# Nanobody side chains at the surface of a putative Fis-like protein

The target is a putative Fis-like DNA-binding protein from Gammaproteobacteria, possibly just one domain of it: MGAPTPTDIAEPFSLRQAVERSMAVYLSDIDEEDENLVANLYDLVMSEIEPPLIQAVLDHNAGNQSRTSTMLGLNRGTLRKKIRQYGLRV

The starting nanobody, numbered sequentially along its chain: QVQLVESGGGLVQAGGSLRLSCAASGITSPILYMAWYRQDPGKQRALVARIFAFGGTDYDDSVKGRFTISRDNAKNTVHLQMNSLKPEDTAVYYCNAVAAGDFAEYWGQGTQVTVSS

Here is the predicted structure of the unmutated complex.
Amino acid sequence: MGAPTPTDIAEPFSLRQAVERSMAVYLSDIDEEDENLVANLYDLVMSEIEPPLIQAVLDHNAGNQSRTSTMLGLNRGTLRKKIRQYGLRV
Amino acid sequence: QVQLVESGGGLVQAGGSLRLSCAASGITSPILYMAWYRQDPGKQRALVARIFAFGGTDYDDSVKGRFTISRDNAKNTVHLQMNSLKPEDTAVYYCNAVAAGDFAEYWGQGTQVTVSS
């Protein structure tokens, strides 16, 4: 990973595009008869998104969990559980 | 029953390489992420590297550029390629997996990595 220049090294893309690209690849590779993978796909995708989301808002708030929970729309108990589950830095 | 079995640990001289492997068996649902943790005597386990089902990775700053985590979702296996090893990398390394559904956590028994100077 080299140092960035005043201009972006790579073109930005939206969160929507990232999900679309990732899902296209994933679905093309799965065994169509693997019902367990299909049944849990929502959790699988959300587990990829939640760590960077929560970490970014934690960092923005300097680790203040009350402010973080408010910004994310999660109650404090739920936030603490996710921090623990994902091993996030506080 | 889910079991995680680590392999690939051992003794290596500084500057050398090791490849840790971990195979999960007994899986009844997709694995959300797999990870390697290390534990130093008298300390809590610390994340070394983690990889999610869609390829996202997290690395501890001390191993960036030297360690590479990779995952084979179809086989529920994870690997940690450890290059340019230092004596400070000496620790017990544990494989960790978190399954979809109930967010159940599974841990391996640990494998010793010893880096001599």

The site is mostly helical, mixing hydrophobic target residues such as L37 and L44 with acidic D43 and E48, and extending to Q85 and Y86. Structures and binding outcomes here are all computed, not measured. Each variant changes the best nanobody so far, called the incumbent, and is compared with it.

## CDR1 and CDR3

Q: In CDR1, Y33 hydrogen-bonds to the backbone of target Q85. What does Y33→F do?

A: It is predicted to be beneficial, and this variant becomes the incumbent. The hydrogen bond goes, and the ring rests against target Y86. Nonpolar contact seems to be worth more here than the hydroxyl.

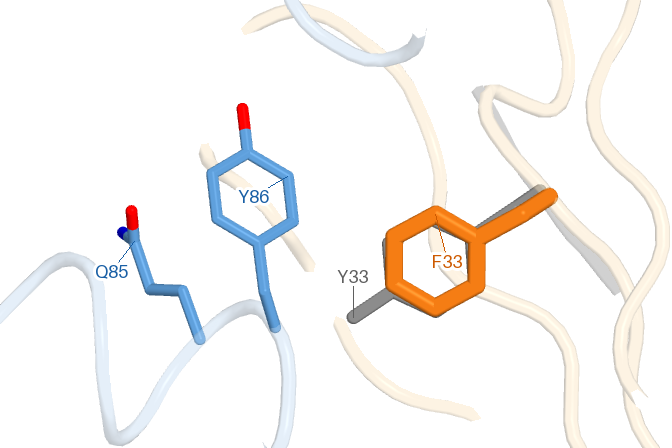
Y33→F beside target Q85 and Y86, with the old side chain gray, the new one orange and target residues blue. Throughout, dashed lines are the polar contacts of just the one model drawn; the text goes by what most predictions agree on, which may be fewer bonds.

Q: P30 in CDR1 lies against target L37, N40 and L44. How does P30→L fare?

A: The predicted effect is neutral, so proline stays. Leucine keeps only L44, a loss perhaps offset by contacts gained in CDR2.

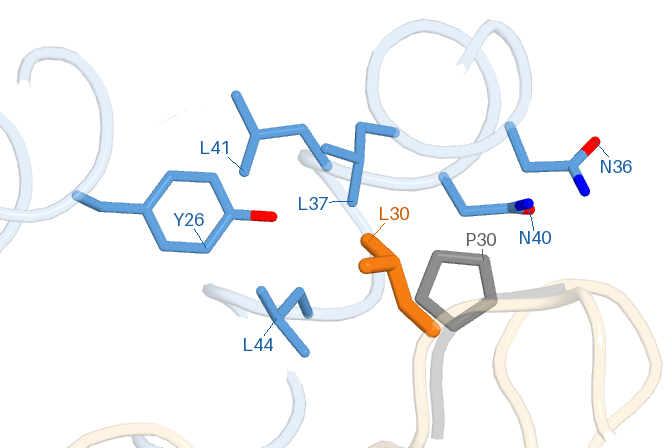
P30→L with target Y26, N36, L37, N40, L41 and L44.

Q: L32, also in CDR1, contacts target D43, L44 and S47. What about L32→I?

A: Computed binding hardly moves, and leucine is retained. Isoleucine only grazes L44 and S47, but staying hydrophobic may be enough.

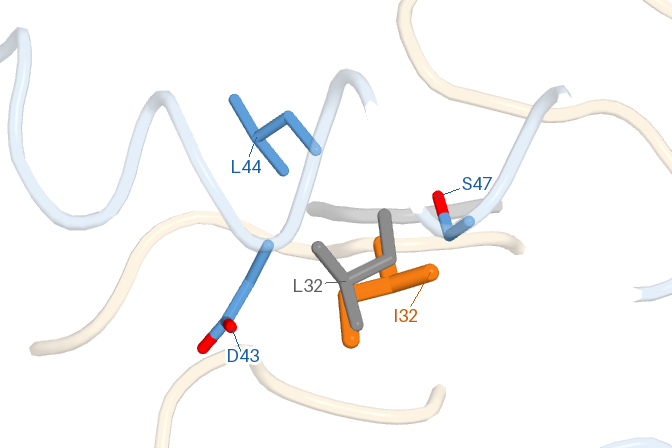
L32→I with target D43, L44 and S47.

Q: In CDR3, F103 leans on target Q85 and Y86. What follows from F103→V?

A: The variant underperforms in silico and is dropped. Valine just brushes Q85, probably too short to span the gap. The nanobody's F54 also loses its backbone hydrogen bond to target E48.

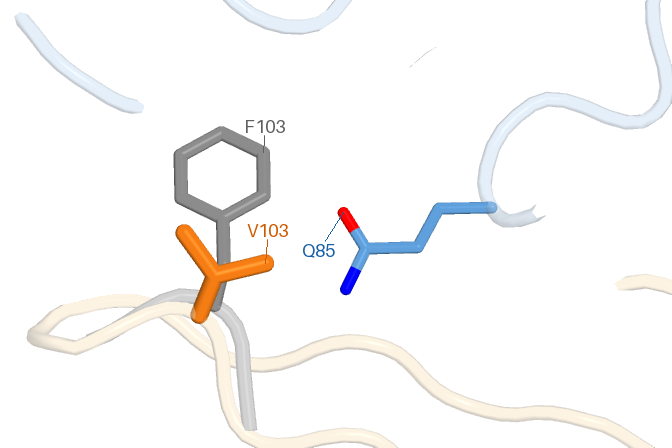
F103→V near target Q85, with the old binder laid onto the new pose.

Q: How does L32→Q affect the leucine's spot against target D43, L44 and S47?

A: Computed binding goes down, so the incumbent stands. Glutamine holds only S47, and the nanobody's F33 loses target Y86. A polar amide is likely a poor neighbor for target L44.

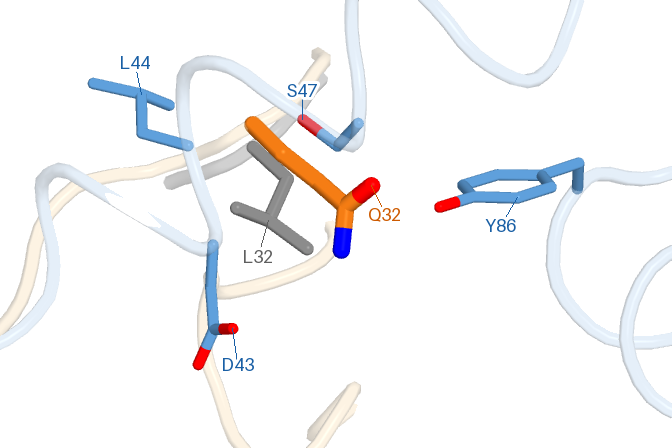
L32→Q with target D43, L44, S47 and Y86.

## CDR2 and the neighboring loops

Q: In CDR2, R50 hydrogen-bonds to the backbone of target Y86, and G55 skims target E48. What do R50→K and G55→A do together?

A: The pair is predicted to be strongly deleterious and is discarded. Both contacts survive, so they do not explain the drop, and neither change can be singled out.

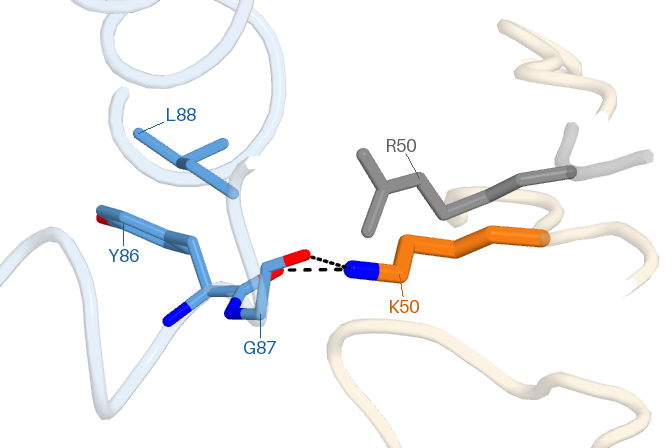
R50→K with target Y86, G87 and L88.

Q: F54 in CDR2 nestles among target M23, Y26, L44, V45 and E48, its backbone hydrogen-bonding to E48. What happens with F54→H?

A: Computed binding falls sharply, and phenylalanine stays. The model cannot place this variant reliably. A smaller, more polar ring plausibly suits this largely hydrophobic patch badly.

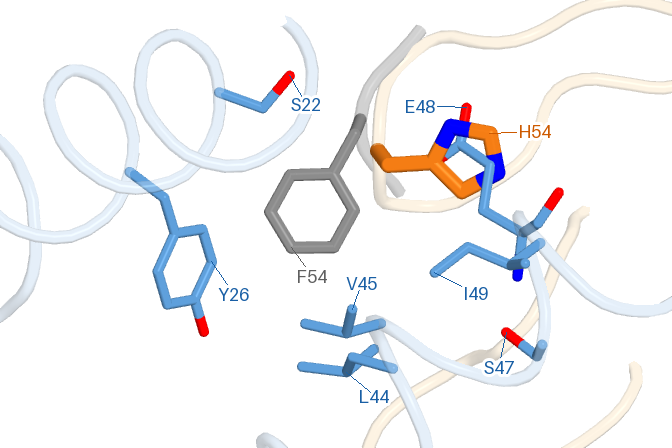
F54→H laid onto the earlier design's pose, with target S22, Y26, L44, V45, S47, E48 and I49.

Q: S29 in CDR1 has no stable target contact, while F103 meets target Q85 and Y86. What comes of S29→G with F103→M?

A: The variant is inferior by the score and is set aside. Glycine grazes target N36 and methionine keeps both partners, but the nanobody's F54 loses its backbone bond to target E48. Either change could be responsible.

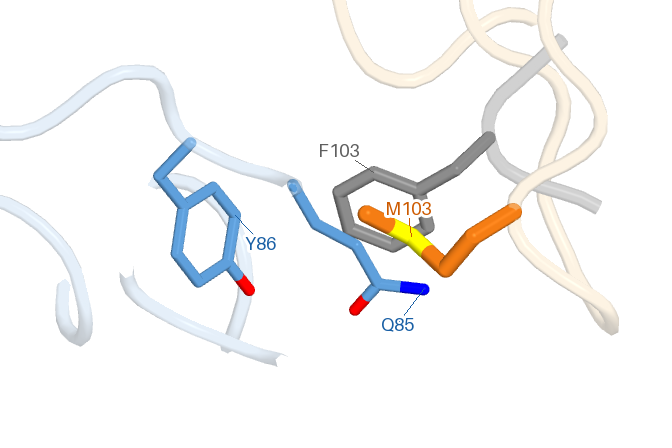
F103→M with target Q85 and Y86.

Q: F54 occupies the patch around target Y26 and L44, and the backbone of nearby G56 hydrogen-bonds to target E48. How do F54→Y and G56→E perform?

A: They underperform badly in silico, and neither is kept. No dependable binding position emerges. A hydroxyl in a greasy patch, an acid near E48, or both could be the cause.

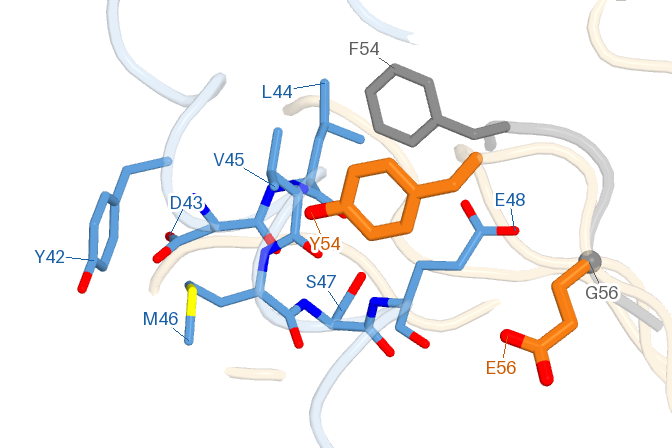
F54→Y and G56→E laid onto the earlier design's pose, with target residues Y42 through E48.

Q: D58 in CDR2 makes no consistent contact with the target. What is the effect of D58→Y?

A: The predicted effect is negative, so aspartate remains. Tyrosine makes only glancing contact with target R89, which does not account for the decline.

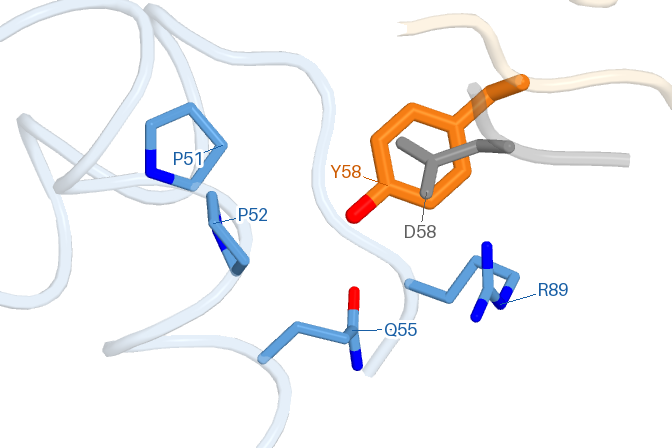
D58→Y with target P51, P52, Q55 and R89.

## Around the target's D43 and E48

Q: With L32 in CDR1 sitting against target D43, L44 and S47, what does L32→D bring?

A: Computed binding drops steeply, and the change is discarded. The model finds no trustworthy arrangement for the complex. Aspartate would probably put a negative charge beside D43 while removing hydrophobic cover from L44.

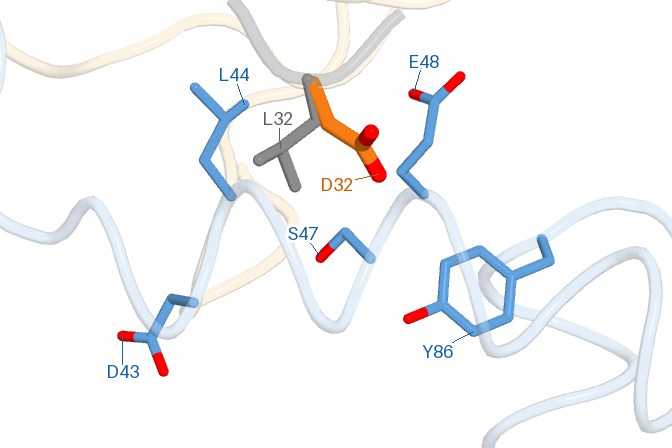
L32→D with target D43, L44, S47, E48 and Y86.

Q: G56 bonds to target E48 through its backbone, and A104 in CDR3 has no lasting target contact. What about G56→S plus A104→P?

A: The pair outperforms the incumbent in silico and replaces it. Serine hydrogen-bonds to E48, while proline stays clear of the target. The nanobody's framework Y37 gains a bond to the backbone of target G87, and its F54 trades target M23 and the E48 bond for L41. Serine may suit the acid, and proline may stiffen CDR3, but their contributions cannot be separated.

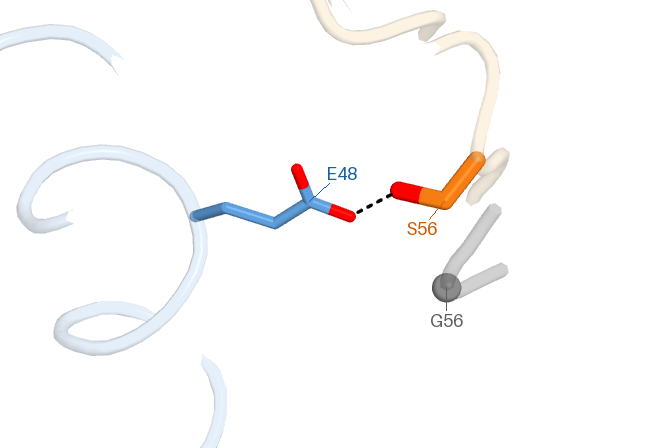
G56→S with target E48.

Q: In this incumbent, F103 rests against target D43, and its backbone hydrogen-bonds to target Q85. How does F103→H compare?

A: It is superior by the score and is carried forward. Histidine preserves both interactions and adds a hydrogen bond to D43. It likely offers the reach of a ring along with a donor for the carboxylate.

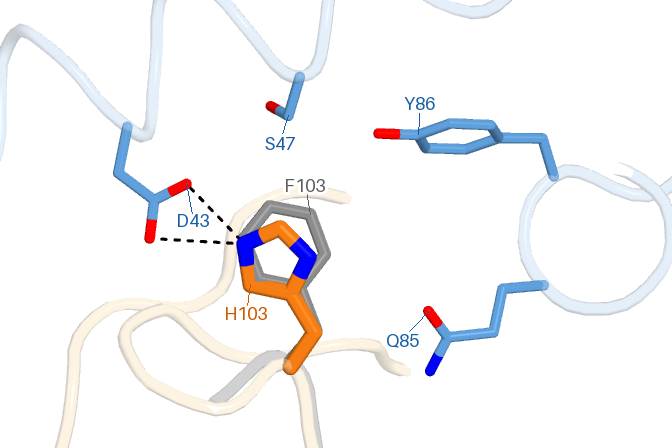
F103→H with target D43, S47, Q85 and Y86.

Q: F54 now contacts target Y26, L37, L41 and L44, and S56 bonds to target E48. Where do F54→V and S56→D lead?

A: Computed binding goes down, leaving the incumbent in place. Valine reaches only Y26, and aspartate sits against the like-charged E48. Lost hydrophobic contact and repulsion are both plausible causes.

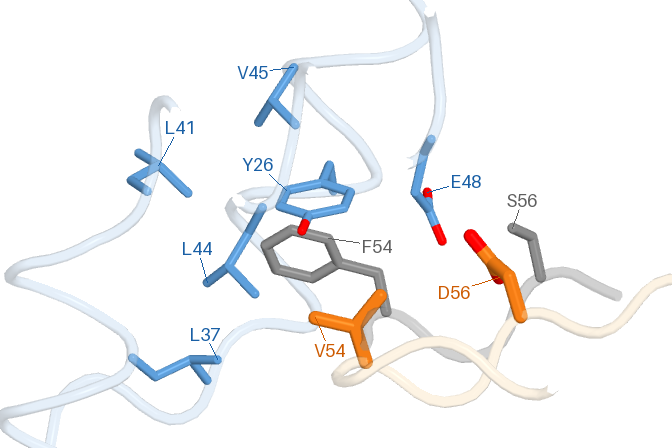
F54→V and S56→D with target Y26, L37, L41, L44, V45 and E48.

Q: L32 still touches target D43, L44 and S47. What is the result of L32→H?

A: It is predicted to be strongly deleterious, so leucine stays. Histidine keeps those partners and even hydrogen-bonds to D43, so the contacts alone give no explanation. Together with glutamine and aspartate, it suggests that this position tolerates polarity poorly.

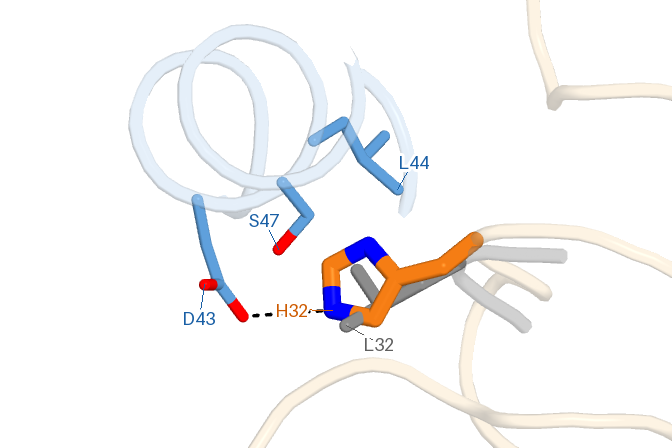
L32→H with target D43, L44 and S47.

Q: I31 in CDR1 lightly brushes target L44. What does I31→V do?

A: The change is predicted to be neutral and is not adopted. Valine makes the same faint contact, suggesting that the lost carbon contributes little.

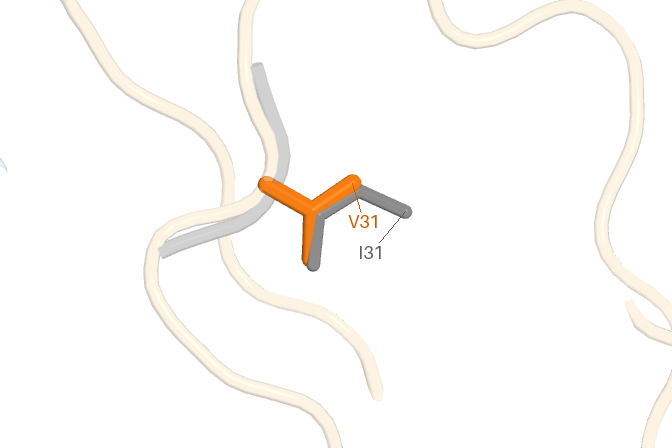
I31→V, with no target residue close enough to be drawn.

## The whole interface

The best design carries Y33→F, G56→S, F103→H and A104→P. It far outperforms the start in silico, though its predicted interface is only moderately confident.

Its sequence: QVQLVESGGGLVQAGGSLRLSCAASGITSPILFMAWYRQDPGKQRALVARIFAFGSTDYDDSVKGRFTISRDNAKNTVHLQMNSLKPEDTAVYYCNAVAAGDHPEYWGQGTQVTVSS

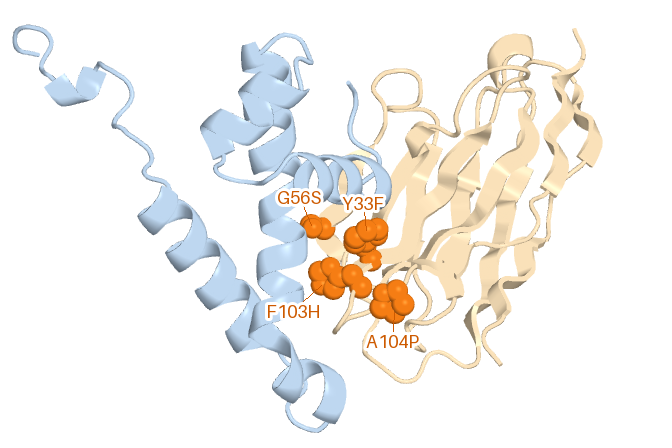
The final complex, with the target pale blue, the nanobody pale orange and side chains that differ from the start as orange spheres.

The predictions favor nonpolar side chains at the center: the nanobody's F54 among target Y26, L37, L41 and L44, an aliphatic residue at 32 beside target L44, and F33 against target Y86. The nanobody's F52 adds contact with target E48 and P51.

For the target's acids, they favor well-placed hydrogen-bond donors: H103 for D43 and, on evidence from a paired change, S56 for E48. In the modelled complex, the nanobody's R50 and Y37 also bond to the backbone of target Y86 and G87, respectively, and its E105 forms a salt bridge with target R84.

They argue against polar residues at nanobody position 32, histidine at 54 and valine at 103. Tyrosine or valine at 54 and acids at 56 also look unfavorable, although these were only tried in combination.